Client: The target is coronafacic acid synthetase from Bacteria, perhaps one domain of it, with this sequence: MTTKTEIAERVKGMLVDDLFLADTAEEIGDDAELGTELGMDSVGFVELATIVGEVFEISVSDTDIGQGHFATVRSLTDFIHARLAEKAAPTAVSA
The binder is a minibinder of 64 residues, and the starting design reads: SEDRERLDELFFRDFRERYPEYREEAGLTEEEERFIERALKERDDARELMEIYRRIRKRMRERR

In silico complex, binder last:
């Protein structure tokens, strides 16, 4: 199970390496607003949602953006962690 | 997937709206402009357009 710490580190990496919103991951606070504080625009939010869905192999929709899951690193980490837990749920029903 | 297709649709819409600003600020080549404008008109090559968006963001950041 991927830990929240590992997820947050990967998310910050995307913000630096794919979206160029900061110079280093270490400067990004977990509670910094991605839009208003880091300057992510609407195109950037859609791009981030696309990257997250691909990297973590989870379903991400425009609704998830609108519900505030992409507001901060912390909220996005919690969202990803929950979706990974759902994806990894035991398939003991499947023989 | 339906979710990915909808994200691509939103990307084209929002990128088209913001493209004049990106063109002004990012210093795009004529070849890049032709590709972008064709992709937006045809609503095709979303993945390639996303890679160009990353280059636009990088160029805009480096300018600062």
């Amino acid at each position: 199970m991927t830990t929240k710490t590992e997820i947050a580190e990967r998310v910050k990496g995307m913000l630096v390496d794919d979206l160029f919103l900061a110079d280093t991951a270490e400067e990004i606070g977990d509670d910094a607003e991605l839009g208003t504080e880091l300057g992510m625009d609407s195109v950037g939010f859609v791009e981030l949602a696309t990257i997250v869905g691909e990297v973590f192999e989870i379903s991400v929709s425009d609704t998830d953006i609108g519900q505030g899951h992409f507001a901060t690193v912390r909220s996005l980490t919690d969202f990803i962690h929950a979706r990974l837990a759902e994806k990894a749920a035991p398939t003991a029903v499947s023989a | 997937s339906e979710d990915r297709e909808r994200l691509d649709e939103l990307f084209f819409r929002d990128f088209r709206e913001r493209y004049p600003e990106y063109r002004e600020e990012a210093g795009l080549t004529e070849e890049e402009e032709r590709f972008i404008e064709r992709a937006l008109k045809e609503r095709d090559d979303a993945r390639e357009l996303m890679e160009i968006y990353r280059r636009i963001r990088k160029r805009m950041r480096e300018r600062r």
How does it sit on the target?

Consultant: Helices 1 and 3 of the binder lie on the target, while helix 2 has no steady contact with it. From helix 1, L7, L10, F11 and F15 cover a greasy strip around the target's V43, V46 and A49. Near that helix's start, D3 touches V60 and S61, R4 pairs with E54 and R6 pairs with D62. Farther along, Y22 hydrogen-bonds to D41 and packs against V43. From helix 3, M50 and Y53 reach E47, R54 pairs with D18 and E47, and R57, K58 and R61 gather around F20, with R61 also pairing with D23. These structures and all the binding outcomes below are computed estimates; nothing has been measured in a laboratory.

Client: If the binder carried D3V+K58V, would its binding to the target be predicted to get stronger?

Consultant: No, it is predicted to weaken greatly, so the starting design remains the template. D3, at the start of helix 1, touches the target's V60 and S61; V3 keeps only V60. K58, late in helix 3, lies against F20, and V58 still does. Nearby, R57 and R61 lose their contact with F20. Swapping two charged side chains for greasy ones may suit this edge poorly, but the pair doesn't show which change matters more.

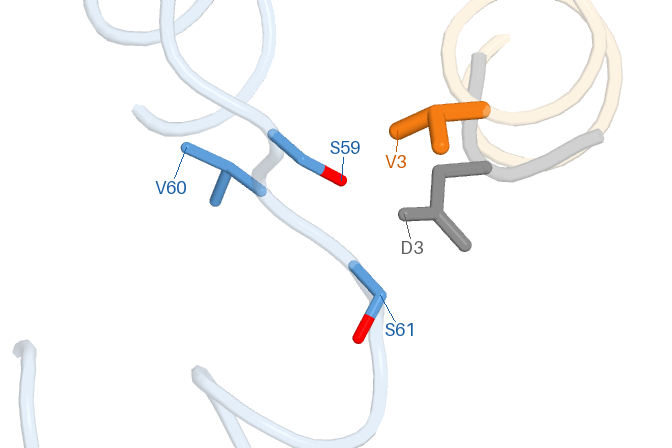
Close-up of D3V near the target's S59, V60 and S61, with the old side chain in gray, the new one in orange and the target's residues in blue. Throughout, dashed lines are the polar contacts of just the one model drawn; the text follows the consensus of the predictions, so the two can differ.

Client: Is the Y22R variant predicted to bind the target less well than the template?

Consultant: Yes, its predicted binding is much weaker, and the template stays as it is. Y22, in the later part of helix 1, hydrogen-bonds to the target's D41 and packs against V43. R22 forms a salt bridge with D41 but loses V43, and the binder's Y53 loses its contacts with G44. The likely reason is that arginine's charge suits D41 but doesn't replace the aromatic cover over V43.

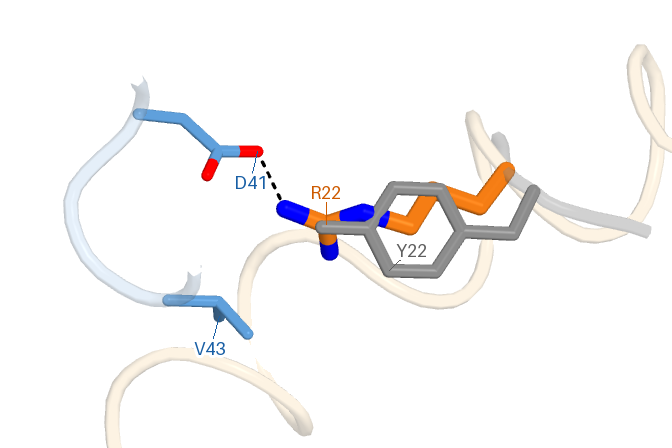
Close-up of Y22R with the target's D41 and V43.

Client: I would be grateful to learn whether the M50R variant is expected to keep, gain or lose binding to the target.

Consultant: It is likely to gain binding, and it becomes the template. M50 sits in helix 3 against the target's E47 and T50. R50 keeps both contacts and adds a salt bridge with E47, while the binder's R57 gives up a hydrogen bond to the backbone of L19. A positive side chain beside an acidic one probably accounts for the gain.

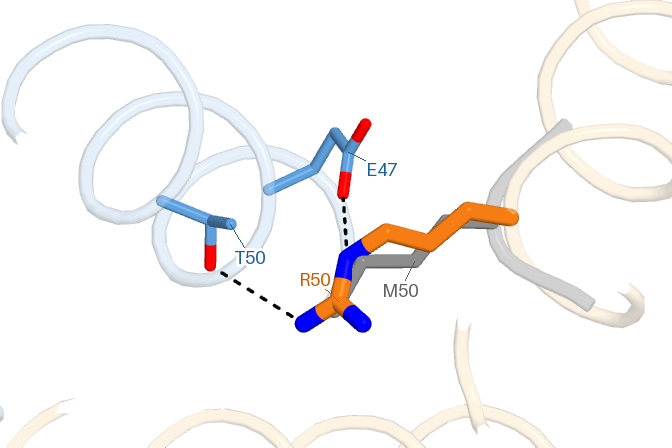
Close-up of M50R with the target's E47 and T50.

Client: My supervisor asked me to check this one: is the R18Q version predicted to be a better binder than the template?

Consultant: No, the two are predicted to be on par, and the template is kept. R18 is in helix 1, where it rests on the target's V43 in the current model. Q18 does the same, though the binder's F11 loses its contact with V46. The preserved contact with V43 may be why so little changes.

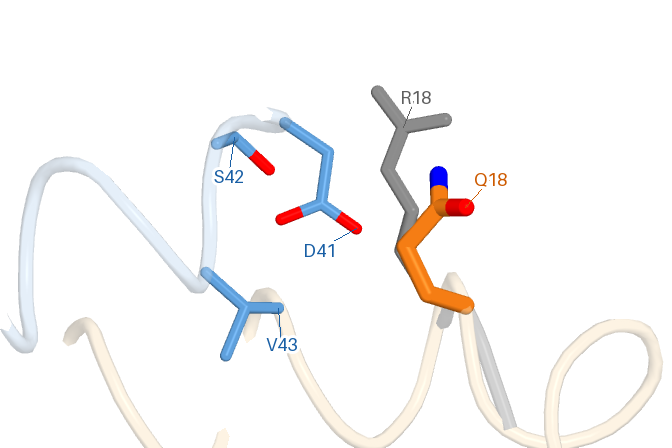
Close-up of R18Q with the target's D41, S42 and V43.

Client: If the binder carried D14A, would its binding be predicted to get stronger?

Consultant: No, binding is predicted to stay about the same, so the template doesn't change. D14, midway along helix 1, hydrogen-bonds to the target's S42 and packs against V43. A14 loses the hydrogen bond but still touches both residues; elsewhere, the binder's L7 loses D62. The hydrogen bond to S42 therefore seems to contribute little.

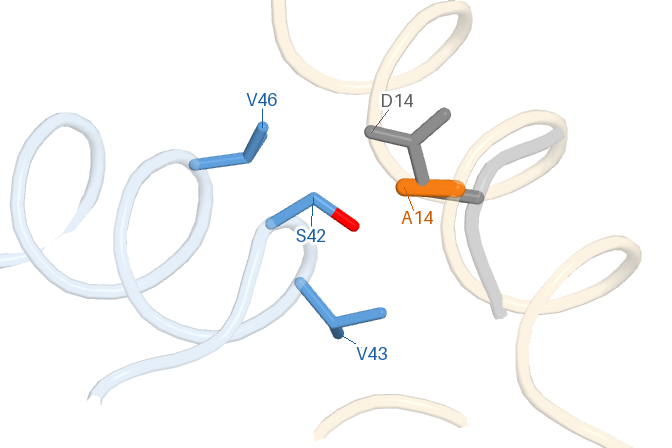
Close-up of D14A with the target's S42, V43 and V46.

Client: Is the R57Y variant predicted to bind less well than the template?

Consultant: Yes, the predicted binding is weaker, and the template is retained. R57, in helix 3, packs against the target's F20. Y57 turns to L21 and hydrogen-bonds to the backbone of G39. The neighbouring R61 shifts too, losing its salt bridge with D23 while gaining contacts at F20 and L21. Giving up positive charge near the target's acidic residues is a plausible cause.

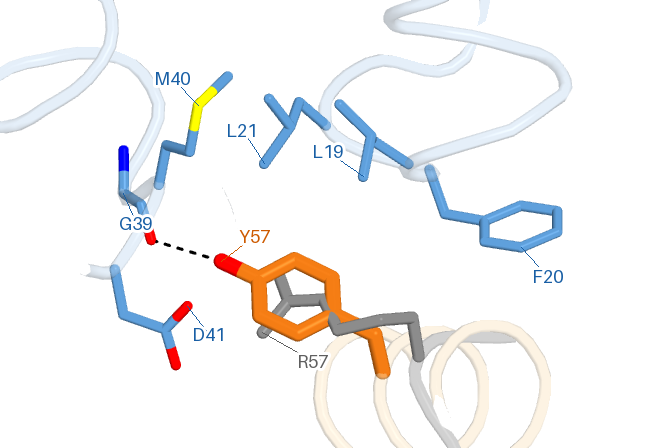
Close-up of R57Y with the target's L19, F20, L21, G39, M40 and D41.

Client: Is the E5A+D14L variant expected to keep, gain or lose binding?

Consultant: It is likely to gain binding, and both changes pass into the template. E5, near the start of helix 1, has no steady contact with the target, and neither does A5. D14 gives up its hydrogen bond to S42 and its contact with V43, while L14 packs against S42. The binder's L7 also gains S61, and L10 loses D62. Both changes remove negative charge facing a target rich in acidic residues, which may help. D14A did that at position 14 without a predicted gain, however, so the credit can't be divided between E5A and the new leucine.

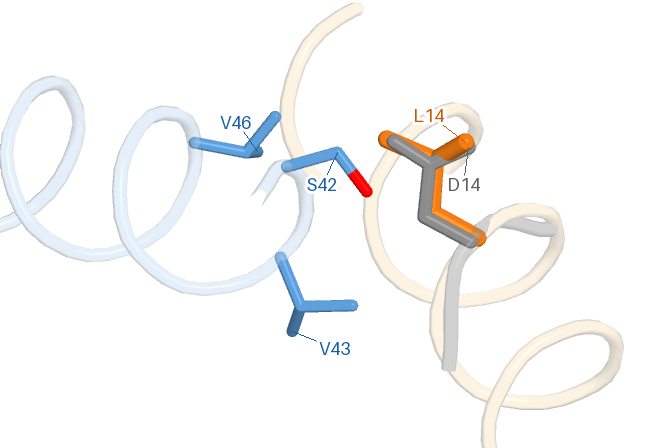
Close-up of D14L with the target's S42, V43 and V46.

Client: Now K41R. Is that version predicted to be a better binder than the template?

Consultant: No, they are predicted to be on par, and the template stands. Position 41 is in helix 2, away from the target, and neither K41 nor R41 makes steady contact. The one difference at the interface is that the binder's R54 no longer packs against D18. Lysine and arginine are both positively charged, so a small effect is unsurprising.

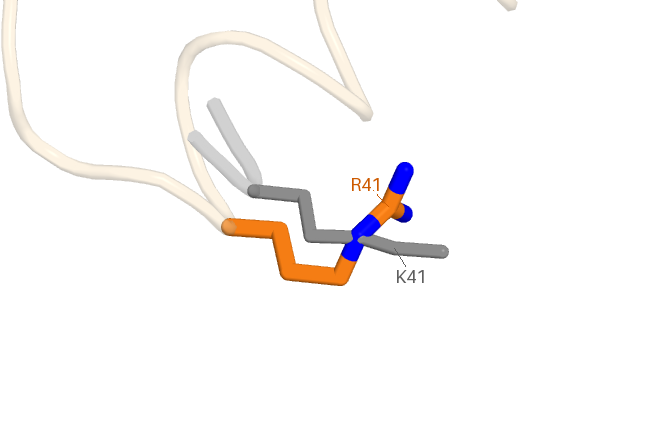
Close-up of K41R, where no target residue is close enough to be drawn.

Client: If the binder carried F11W+R50N+Y53H+R57Q, would its binding be predicted to get stronger?

Consultant: No, it is predicted to weaken greatly, and the template is unchanged. In helix 1, W11 keeps F11's contacts with the target's V43 and V46 and adds E47. The losses are in helix 3. R50 has salt bridges with E47 and E54, but N50 scarcely reaches E47. Y53 holds D41, V43, G44 and E47, but H53 keeps only V43. R57 pairs with D41, but Q57 makes only slight contact there. The lost charge pairs and aromatic contacts probably outweigh what tryptophan adds, though the separate shares are unknown.

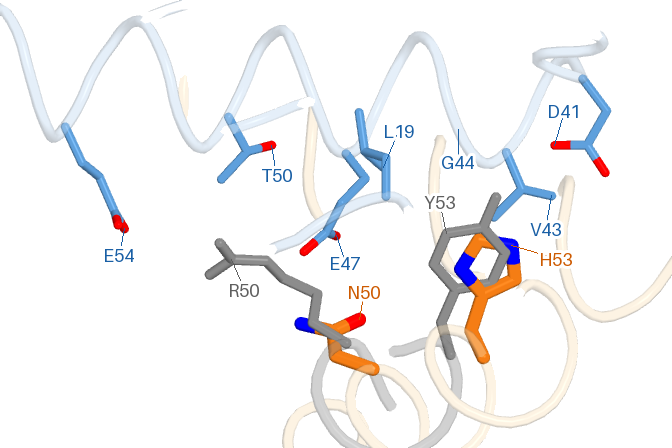
Close-up of Y53H and R50N with the target's L19, D41, V43, G44, E47, T50 and E54.

Client: Is the D3L+R54Y variant predicted to bind less well than the template?

Consultant: Yes, the predicted binding is weaker, and the template remains. D3 rests on the target's V60 and S61, whereas L3 moves to S59. R54, in helix 3, packs against D18 and F20 and pairs with D18; Y54 keeps the packing but not the salt bridge. The binder's R50 also loses its pairing with E54. Fewer charge pairs may explain the result, but the two changes can't be separated.

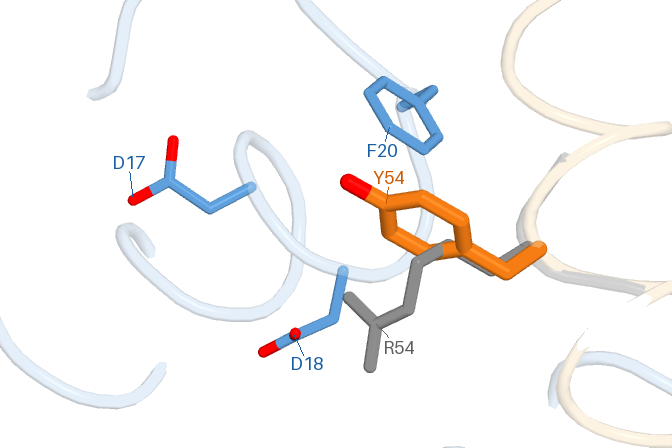
Close-up of R54Y with the target's D17, D18 and F20.

Client: I would be grateful to learn what is expected of R4K+F11A+Y22Q+R57H: is binding kept, gained or lost?

Consultant: It is likely to be lost by a wide margin, so the template holds. In the template, R4 pairs with the target's E54, F11 packs against V43 and V46, Y22 engages D41 and V43, and R57 pairs with D41. The model gives no reliable placement for the variant, so its new contacts can't be read. Losing two aromatic side chains from the greasy strip is a reasonable suspect, but no single change can be blamed.

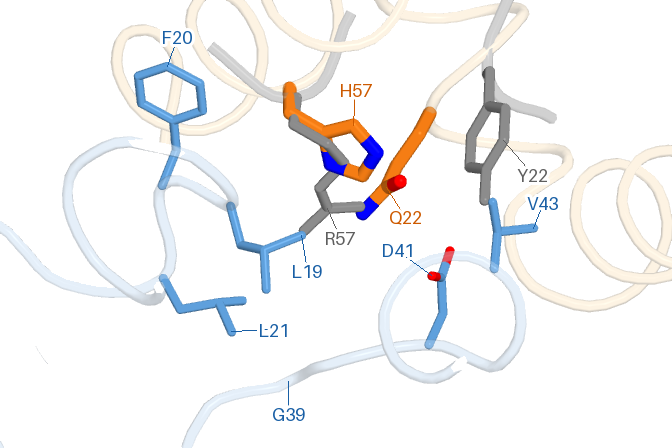
Close-up of R57H and Y22Q, with the variant laid onto the earlier design's pose, near the target's L19, F20, L21, G39, D41 and V43.

Client: My supervisor also asks about R50Y+Y53K+R57V+R61L. Is it predicted to be a better binder than the template?

Consultant: No, it is predicted to be a much poorer binder, and the template stays. All four positions are in helix 3. R50 pairs with the target's E47 and E54, Y53 engages D41, V43, G44 and E47, R57 pairs with D41, and R61 pairs with D23 while packing against F20 and A22. Again the variant's placement is too uncertain to interpret. Removing three arginines from an acidic surface probably hurts, but the individual effects remain mixed.

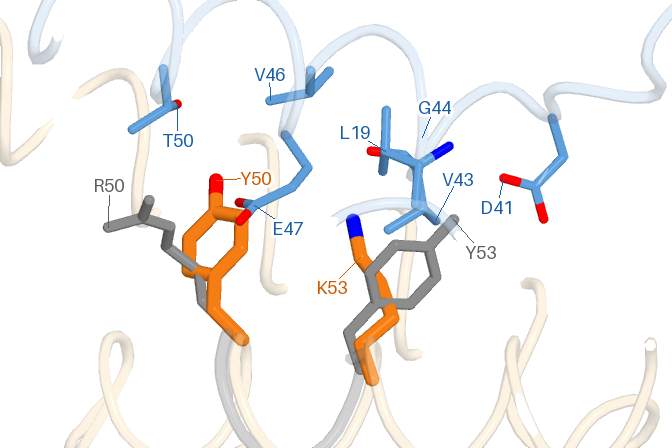
Close-up of Y53K and R50Y, with the variant laid onto the earlier design's pose, near the target's L19, D41, V43, G44, V46, E47 and T50.

Client: If the binder carried R18Q+E24R+K41R+R55F, would its binding be predicted to get stronger?

Consultant: Yes, it is predicted to get stronger, and all four changes join the template. Q18 keeps R18's contact with the target's V43 but loses a salt bridge with D41. Positions 24 in helix 1, 41 in helix 2 and 55 in helix 3 have no steady target contact before or after. R18Q and K41R each came out level when tried alone on earlier templates, while E24R and R55F have not been tried alone. The contacts don't explain the gain, and its source stays open.

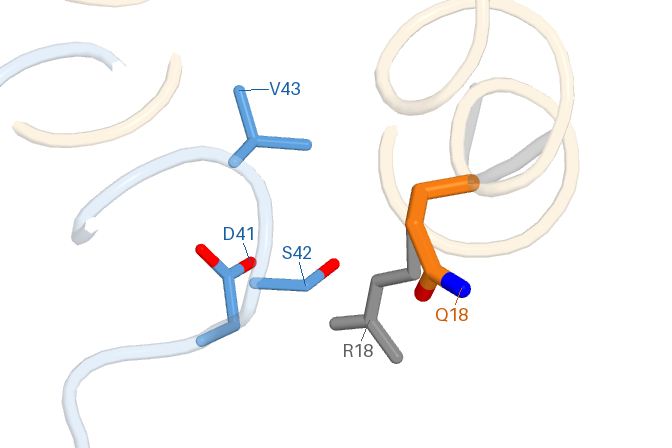
Close-up of R18Q with the target's D41, S42 and V43.

Client: Is the R54Q variant predicted to bind less well than the template?

Consultant: No, comparable binding is predicted, and the template is kept. R54 hydrogen-bonds to the backbone of the target's D17, pairs with D18 and packs against F20. Q54 gives all that up and hydrogen-bonds to E47 instead. That new polar contact may offset the losses.

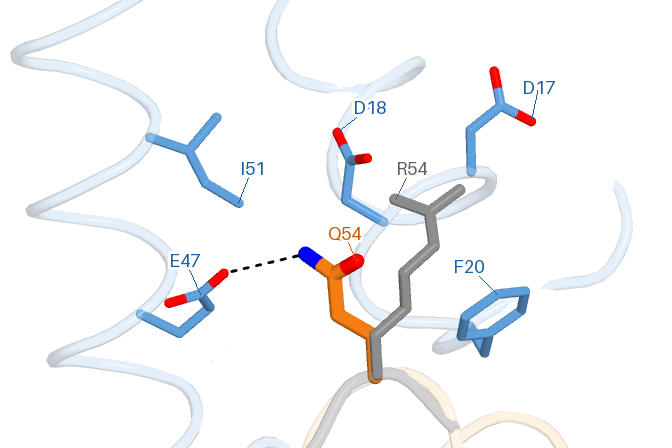
Close-up of R54Q with the target's D17, D18, F20, E47 and I51.

Client: Is the F35I+R50M variant expected to keep, gain or lose binding?

Consultant: It is likely to lose binding, so the template is unchanged. F35, in helix 2, has no steady target contact, and neither does I35. M50 still packs against the target's E47 and T50 but lacks R50's salt bridges with E47 and E54. Losing that charge is the likelier cause, in line with the predicted gain from M50R, although F35I could contribute.

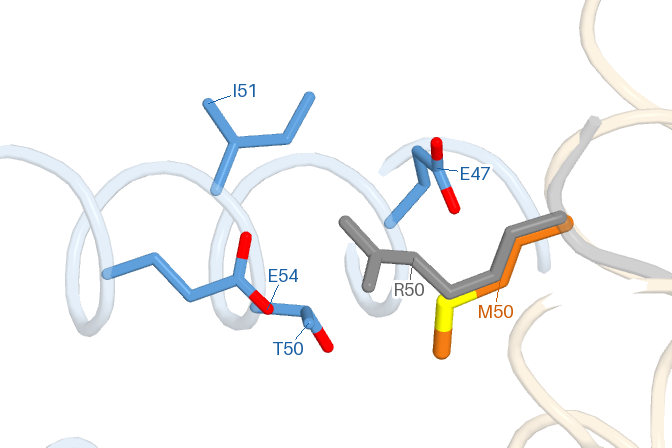
Close-up of R50M with the target's E47, T50, I51 and E54.

Client: And L10V+R54Y: is it predicted to be a better binder than the template?

Consultant: No, it is predicted to be a poorer binder, and the template stays. In helix 1, V10 keeps L10's contact with the target's V46 and adds D62. In helix 3, Y54 loses R54's contacts with D17, D18 and F20, and turns to E47. The binder's F11 also loses V46, and R50 loses T50. The smaller V10 may fill the greasy strip less well, but R54Y could equally be responsible.

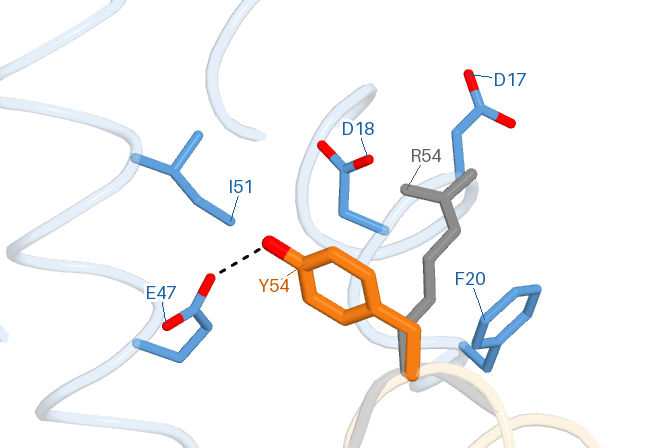
Close-up of R54Y with the target's D17, D18, F20, E47 and I51.

Client: Which design is predicted to be best overall, then?

Consultant: The template that gained R18Q+E24R+K41R+R55F, which also carries M50R, E5A and D14L. It is predicted to bind much more strongly than the starting design, and its sequence is: SEDRARLDELFFRLFREQYPEYRREAGLTEEEERFIERALRERDDARELREIYRFIRKRMRERR

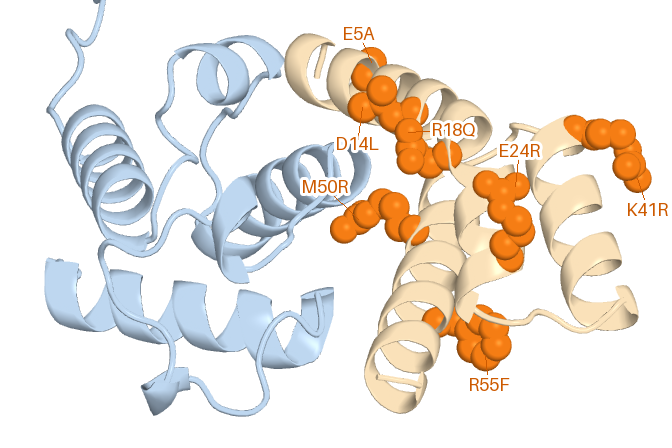
The whole final complex, with the target in pale blue, the binder in pale orange and the side chains that differ from the start as orange spheres.

Client: What does this target want from a binder?

Consultant: The predictions favor a greasy and aromatic centre ringed by positive charge. In helix 1, L7, L10 and F11 cover the target's V43, V46 and A49. Y22 should stay aromatic, since arginine there is predicted to be much worse even with a salt bridge to D41. Y53 appears to play a similar role in helix 3, but it was only changed alongside other residues.

Position 50 favors arginine, facing E47 and E54: methionine is predicted to be weaker in both comparisons, though one also included F35I. Position 57 also favors arginine; tyrosine alone is predicted to weaken binding, and the other replacements came only in groups with poor predictions. R61, beside F20 and D23, looks worth keeping on its contacts, though it was never tested alone. Position 54 tolerates glutamine in the predictions, while tyrosine appeared only in pairs predicted to be weaker.

Position 14 doesn't seem to need its aspartate, and position 18 accepts glutamine. At D3, greasy replacements appeared only in variants predicted to be weaker, each with a second change, so caution is sensible there. Above all, the predictions advise against stripping arginines from helix 3 or aromatic residues from the centre, especially several at once.